The target is a DUF2218 domain-containing protein from Actinomycetes.

Target sequence, possibly a single domain: MTTVYGVIVTDRPERYAKQLAQHWAAKSTVTELEGGAVQIEMSPDAVTVLRPQPGELQVEASSAEFGDVVKRHLERFGTRDELALTWIGD

Starting nanobody, numbered sequentially rather than by an antibody scheme: EVQLVESGGGVVQPGRSLRLSCAASGFTISDYNHHWVRQAPGKGLEWIGNINTGGATIYNPSLKSLVTISRDDSTNTLYLQMNSLRAEDTAIYYCARVEPRYEGQPGGIYWGKGTLVTVSS

Computed backbone of the complex, before any changes:
Amino acid sequence: MTTVYGVIVTDRPERYAKQLAQHWAAKSTVTELEGGAVQIEMSPDAVTVLRPQPGELQVEASSAEFGDVVKRHLERFGTRDELALTWIGD
Amino acid sequence: EVQLVESGGGVVQPGRSLRLSCAASGFTISDYNHHWVRQAPGKGLEWIGNINTGGATIYNPSLKSLVTISRDDSTNTLYLQMNSLRAEDTAIYYCARVEPRYEGQPGGIYWGKGTLVTVSS
């Protein structure tokens, strides 16, 4: 298992990071990091870090399998914005 | 026409430092977010880090102490400084521009052609 890194092009990176953190709030540990980033830990093996940047949301996930879960959720939340996550480290 | 051209690769000895350049043309480098990514022989892509339009950087935690990304807006050039090179840093190094969504086209990543770094005695 290896950490995966991806990018979502969006004008609303903070909104989608917050939306995912809220969606999983009852069953995860959410930690706010520097620069407006947020870590969401569902389990020791299922961790994602979402890093808002101007015009993009950077997505890190602890495994390819959990990365797919994160991707599906964010793309569903952003259907109107046509969100698509591109993996750049796998 | 948009181009990203990496340079500065070559054969270097272990323990040395190397600075790679990524020359941008056809656009203003400070208007886009950029990433550095590498691919070792037979391996997948490894994300190194990024620099955003405001000049702030984020790094892969496993590489953070060894690399620095910078940008020179006056020469429209992106840099990757690598220190304490080891054999495992042998890879093709790419710079990449984040492509905004454009009407009729999906967003994504524009990749440079890459520059090879070989760390060898």

All structures and changes in binding described here are computed predictions, with no measurement to confirm them.

The first mutant, Pro100→Arg + Tyr102→Arg in the binder's CDR3, is predicted to be advantageous over the starting design. Position 100 gives up a faint contact with target Val9, while Arg102 just reaches target Asp11, whose charge it complements. Elsewhere, framework Trp47 and Asn60 gain hydrogen bonds to the backbone of target Asp90, and binder Val98 settles against target Val7. Neither replacement can be credited alone, and both enter the baseline, the best design so far.

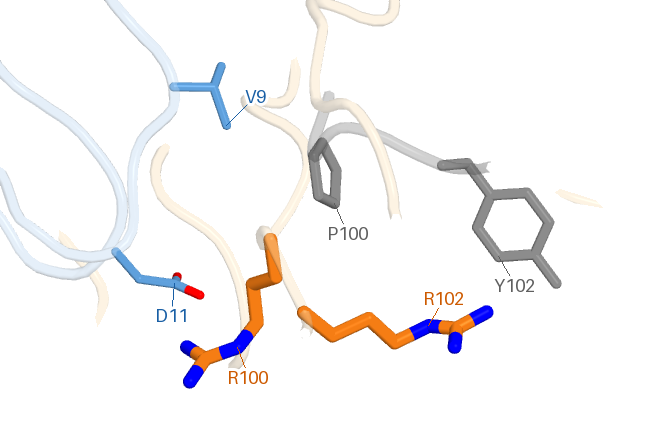
Pro100→Arg + Tyr102→Arg, with old side chains in gray, new ones in orange and target Val9 and Asp11 in blue. Dashes in these pictures mark polar contacts in a single prediction; the text counts only contacts that most of the models share.

Against this baseline, Val98→Ile + Ile109→Thr in CDR3 is predicted to be severely damaging. Ile98 keeps target Val7 but trades target Glu56 for Thr86 and Ile88, while the smaller, polar Thr109 loses its packing against target Val7. The binder shifts, and both newly gained hydrogen bonds to target Asp90 disappear.

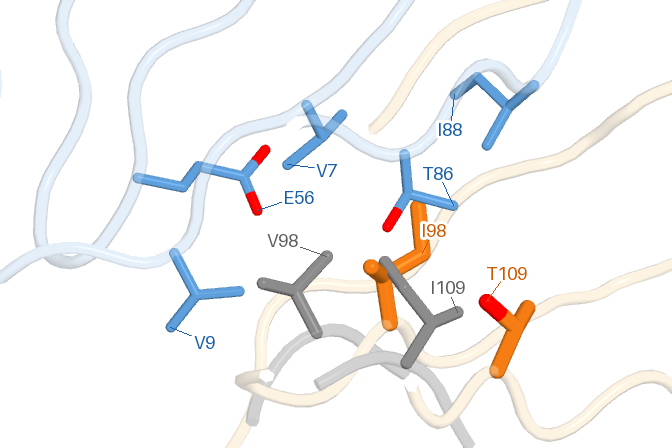
Val98→Ile + Ile109→Thr beside target Val7, Val9, Glu56, Thr86 and Ile88.

Asn33→Tyr + Arg102→His + Gly108→His is also predicted to be highly damaging, and the mutant cannot be placed reliably on the target. In the baseline, Asn33 of CDR1 hydrogen-bonds to target Glu56 and the backbone of target Pro54. A bulky tyrosine may be unable to reproduce that geometry, though the two CDR3 replacements could contribute.

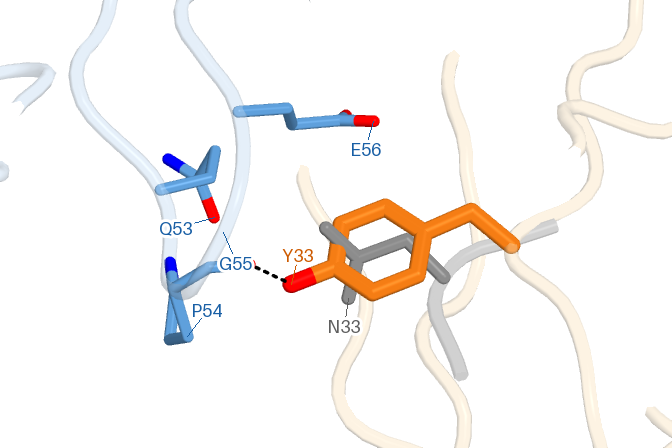
Asn33→Tyr with target Gln53, Pro54, Gly55 and Glu56.

For Val98→Arg + Arg101→Ala + Gly108→Phe, the predicted effect is strongly damaging. No dependable complex emerges, so only the old contacts offer clues. Arginine brings a long, charged chain where Val98 rests on target Val7 and Glu56, and alanine probably cannot match Arg101's reach to target Thr10 and Asp11.

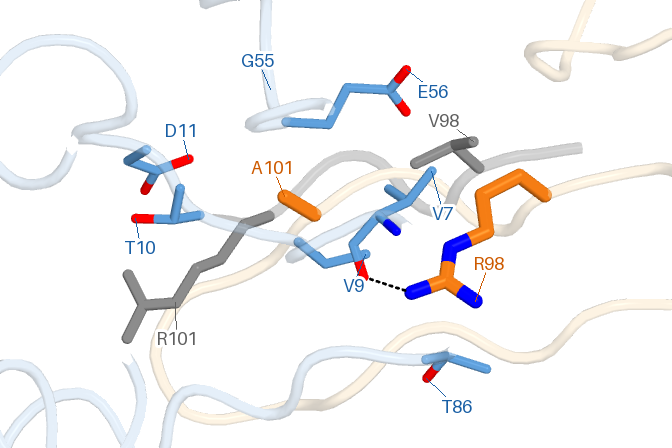
Val98→Arg + Arg101→Ala near target Val7, Thr10, Asp11 and Glu56.

The mutant Asn52→Asp + Ile58→Pro + Glu99→Ile is predicted to be very damaging, leaving the binder's position uncertain. In the baseline's CDR2, Asn52 hydrogen-bonds to target Gln53 and Ile58 lies against target Arg51. Aspartate lacks asparagine's hydrogen-bond donor and proline can distort a strand, so either might upset this region.

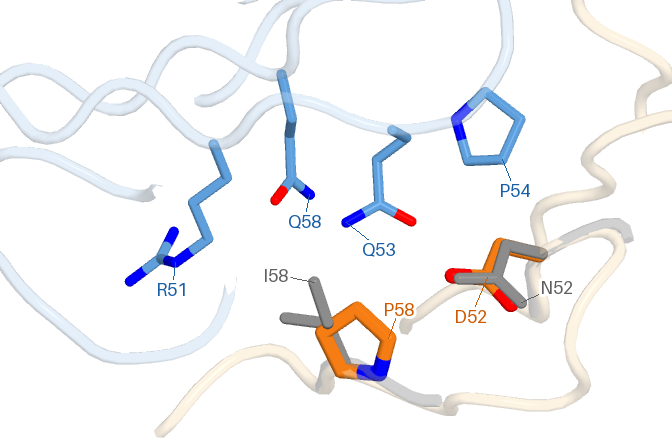
Ile58→Pro + Asn52→Asp, laid onto the baseline pose, with target Arg51, Gln53, Pro54 and Gln58.

Combining His35→Arg + Glu99→Gln + Arg102→Lys is predicted to be severely damaging. His35 in CDR1 does two jobs, hydrogen-bonding to target Glu56 and packing against target Ile88. Arginine suits glutamate's charge but may be too long here. With no trustworthy model, the milder CDR3 replacements cannot be excluded as causes.

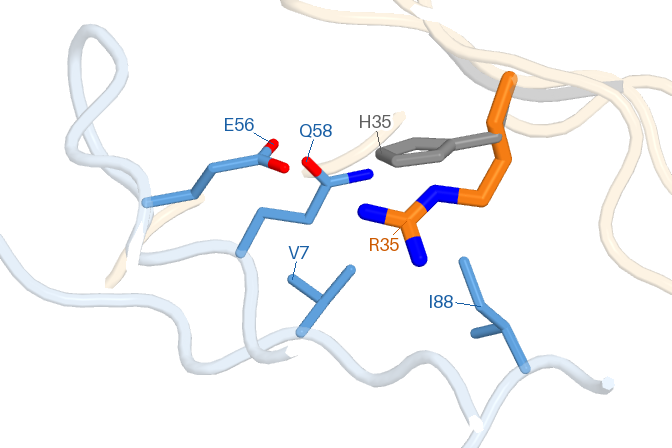
His35→Arg, laid onto the baseline pose, among target Val7, Glu56, Gln58 and Ile88.

Asn50→Leu + Ile58→Val + Val98→Tyr is predicted to be damaging, though less drastically. Leu50 sits closer against target Gln53 and Gln58, Val58 only grazes target Arg51, and Tyr98 meets target Val7 and Thr86. The binder shifts: His35 leaves target Ile88, and Leu45 and Trp47 lose backbone pairing with target Asp90. The new contacts apparently fail to repay these losses.

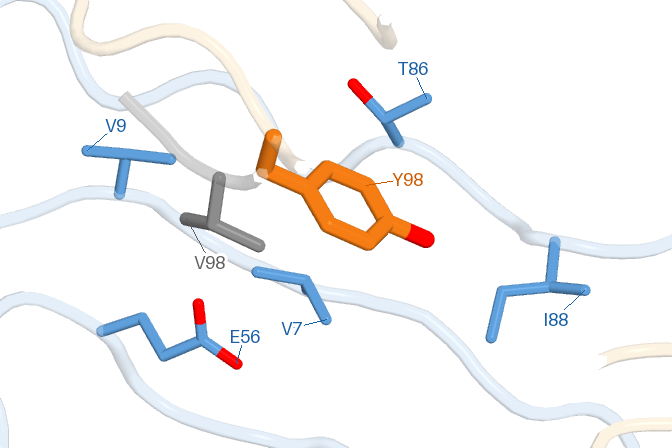
Val98→Tyr beside target Val7, Val9, Glu56, Thr86 and Ile88.

With Asn33→Tyr + Arg101→Lys + Gly107→Arg, the prediction is strongly damaging, and no binding arrangement is credible. Tyr33 has now fared badly with different companions, which strengthens, without proving, the inference that Asn33's hydrogen bonds to target Pro54 and Glu56 matter.

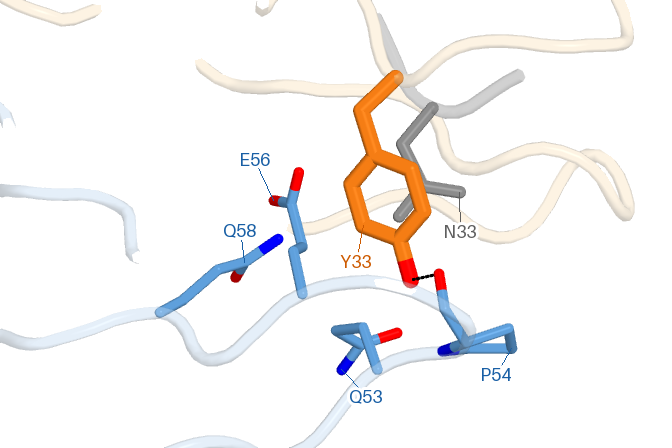
Asn33→Tyr with target Gln53, Pro54, Glu56 and Gln58.

Asn50→Asp + Arg101→His + Gly108→Ala is likewise predicted to be highly damaging, with no reliable placement. Asn50 lies near target Glu56, so an aspartate there could be repelled. Histidine may also disturb Arg101's packing against target Thr10 and Asp11.

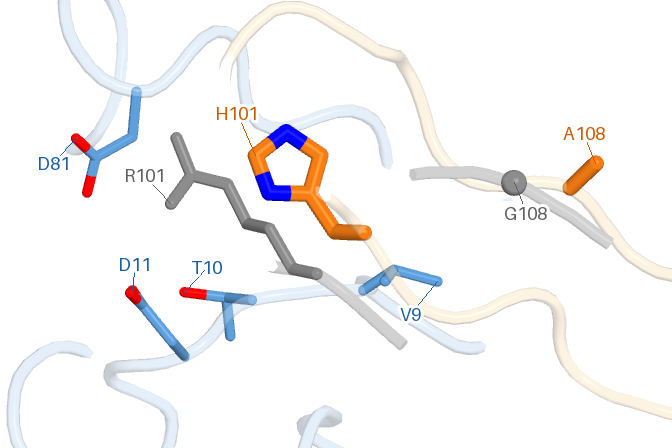
Arg101→His + Gly108→Ala near target Val9, Thr10, Asp11 and Asp81.

A severely damaging effect is predicted for Asn33→Asp + Thr53→Ala + Ile58→Leu. The binder docks differently: Asp33 and Ala53 have no lasting partners, and position 58 moves from target Arg51 to a glancing contact with target Asp90. Placing a negative charge where Asn33 bonds to target Glu56 is a plausible cause.

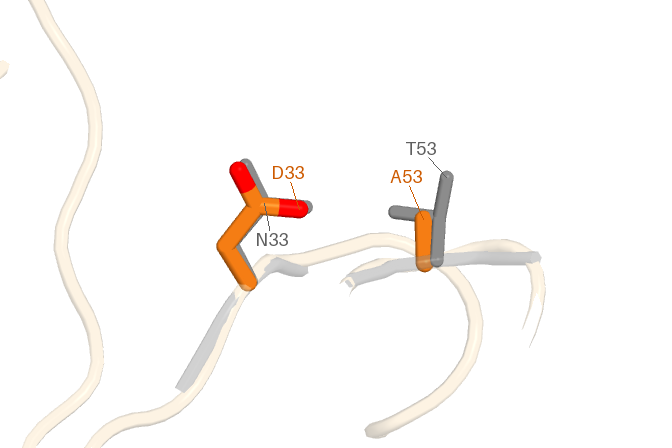
Asn33→Asp + Thr53→Ala, with the old binder laid onto the new pose and no target residue close enough to draw.

His35→Met + Ile58→Pro is predicted to be very damaging, and the complex is left unresolved. Methionine is hydrophobic enough for target Ile88 but cannot donate histidine's hydrogen bond to target Glu56. The proline, replacing a residue that leans on target Arg51, may be equally responsible.

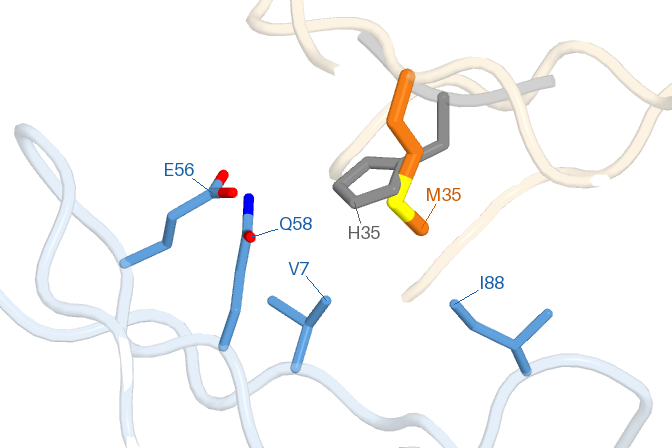
His35→Met among target Val7, Glu56, Gln58 and Ile88.

The aromatic CDR3 set Glu99→Tyr + Arg102→Phe + Gly108→Phe is predicted to be strongly damaging. Tyr99 merely brushes target Val9, as glutamate does, and neither phenylalanine finds a stable partner. Light contacts from positions 102 and 108 vanish, along with Asn60's hydrogen bond to target Asp90. The rings seem to add bulk without useful packing.

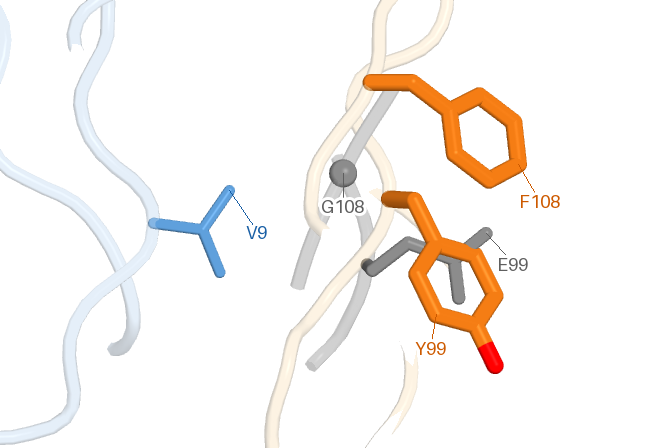
Glu99→Tyr + Gly108→Phe beside target Val9.

Thr28→Pro + Arg101→Ile + Arg102→Gly is predicted to be advantageous and becomes the baseline. Where Arg101 meets target Thr10 and Asp11, Ile101 meets target Val9 and Thr10, pairing a branched hydrocarbon with a valine. Pro28 in CDR1 and Gly102 make no persistent contact. Framework Val37 gains packing against target Ile88, although Trp47 and Asn60 lose their bonds to target Asp90. The hydrophobic match is a reasonable explanation, but no mutant isolates it.

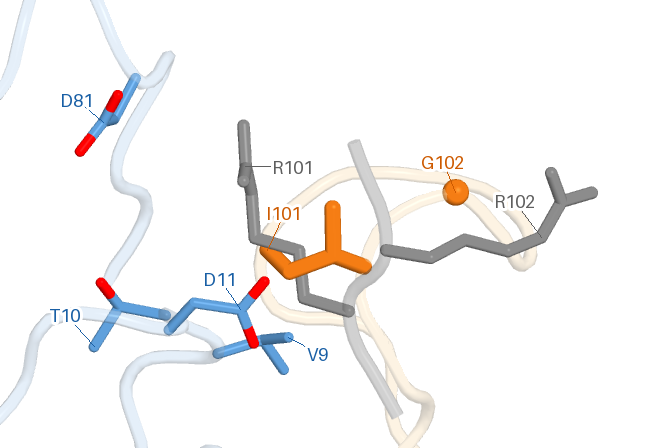
Arg101→Ile + Arg102→Gly near target Val9, Thr10, Asp11 and Asp81.

On this new baseline, His34→Leu + Glu99→Gly + Arg100→Pro is predicted to be damaging. Position 34 in CDR1 has no regular target partner before or after, and positions 99 and 100 still skim target Val9. Binder Gly107 loses a backbone hydrogen bond to target Thr86, but otherwise the contacts explain little.

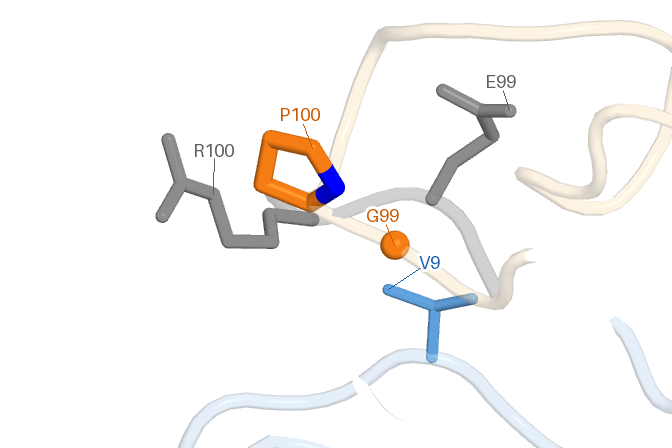
Glu99→Gly + Arg100→Pro beside target Val9.

The prediction for Asn52→Tyr + Val98→Leu + Ile109→Thr is severely damaging, with no convincing complex. Each replacement alters a working contact: Asn52 bonds to target Gln53, while Val98 and Ile109 both cover target Val7. Crowding at 52 or 98 and reduced hydrophobic surface at 109 are all possible causes.

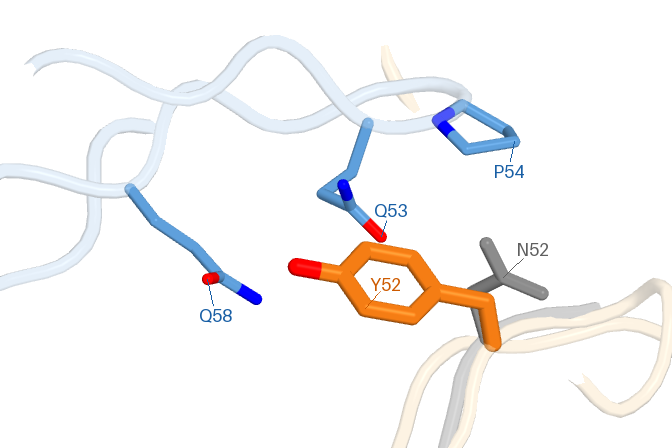
Asn52→Tyr, laid onto the baseline pose, with target Gln53, Pro54 and Gln58.

Ala56→Asp + Arg100→Pro is predicted to be damaging. Binder position 56 in CDR2 makes no sustained contact in either form, and Pro100 touches target Val9 as lightly as arginine does. Ile101 loses target Thr10, and Gly107 loses its bond to target Thr86, perhaps reflecting an altered CDR3 shape.

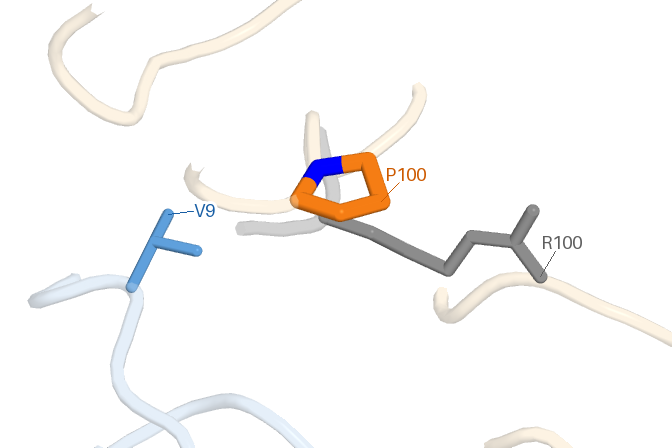
Arg100→Pro beside target Val9.

Ile29→Leu + Glu99→Gly + Arg100→Pro is predicted to be advantageous, and all three replacements join the baseline. Position 29 in CDR1 stays off the interface, positions 99 and 100 still skim target Val9, and Gly107 again loses its bond to target Thr86, so the contacts do not explain the gain. The same CDR3 pair is predicted to be damaging alongside His34→Leu. The difference therefore lies in gaining Leu29, keeping His34, or both, possibly through the shape of CDR1.

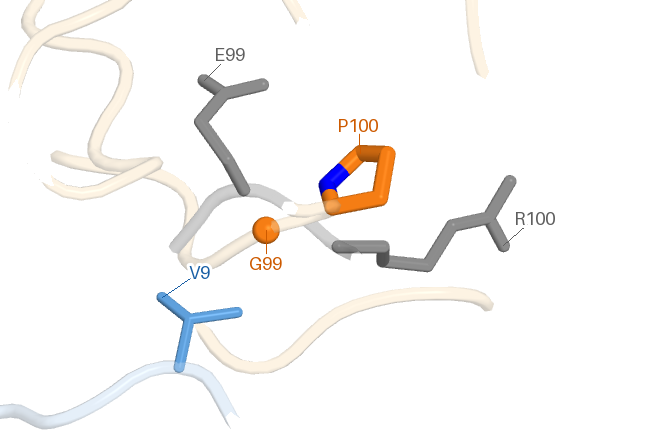
Glu99→Gly + Arg100→Pro beside target Val9.

Asn33→Trp + His35→Trp + Gly108→Ala is predicted to be highly damaging, and the binder finds no well-defined seat. Asn33 and His35 both hydrogen-bond to target Glu56 in the baseline, where His35 also nestles among target Val7, Gln58 and Ile88. Two indole rings probably overfill this space.

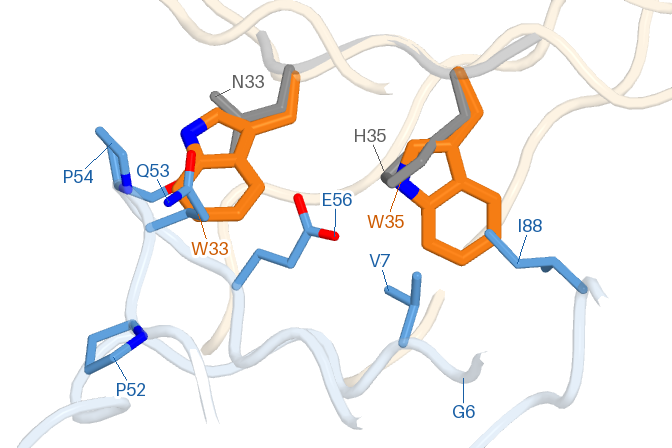
Asn33→Trp + His35→Trp, laid onto the baseline pose, near target Val7, Gln53, Pro54, Glu56 and Ile88.

Asn50→Leu + Gly99→Ile + Gly108→Val is predicted to be tolerated, with essentially no change, so the baseline stays. Leu50 packs more fully against target Gln53 and Gln58, while positions 99 and 108 remain at the fringe of target Val9. Trp47 and Asn60 regain bonds to target Asp90, but Leu45 loses one and Val37 leaves target Ile88. Gains and losses may simply cancel.

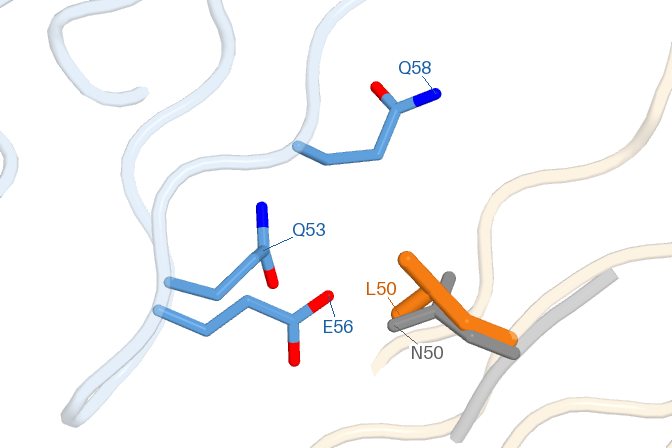
Asn50→Leu with target Gln53, Glu56 and Gln58.

The best design overall carries Thr28→Pro + Ile29→Leu + Glu99→Gly + Arg101→Ile + Tyr102→Gly relative to the start, with position 100 back at its original proline. Together these replacements are predicted to be strongly advantageous, and the interface is modelled with confidence.

Final sequence: EVQLVESGGGVVQPGRSLRLSCAASGFPLSDYNHHWVRQAPGKGLEWIGNINTGGATIYNPSLKSLVTISRDDSTNTLYLQMNSLRAEDTAIYYCARVGPIGEGQPGGIYWGKGTLVTVSS

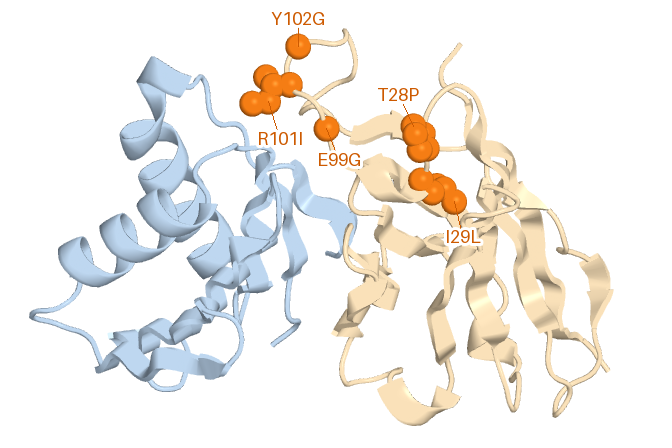
The whole final complex, with the target in pale blue, the binder in pale orange and side chains that differ from the start as orange spheres.

For this target, the predictions favor a binder that combines compact polar side chains with hydrophobic cover for the target's strands. The polar part is Asn33 and His35, both bonded to target Glu56, with Asn33 also holding the backbone of target Pro54 and Asn52 bonded to target Gln53. Much of the cover comes from the framework: Val37, Leu45, Trp47 and Trp111 surround target Ile88, Trp47 and Asn60 rest on target Tyr5, and Leu45 pairs its backbone with target Asp90. In CDR3, the favored side chains are aliphatic and modest in size, with Val98 and Ile109 on target Val7 and Ile101 on target Val9.

The predictions allow more freedom at binder positions 99, 100 and 102, and accept leucine at 50 in one combination. They disfavor mutants with bulky replacements at 33, 35 or 52, aspartate at 33, 50 or 52, anything larger than valine at 98, threonine at 109, a replacement of Ile58, or several aromatic rings added to CDR3. Because every mutant combines replacements, these cautions are patterns across mutants rather than proven effects of single residues.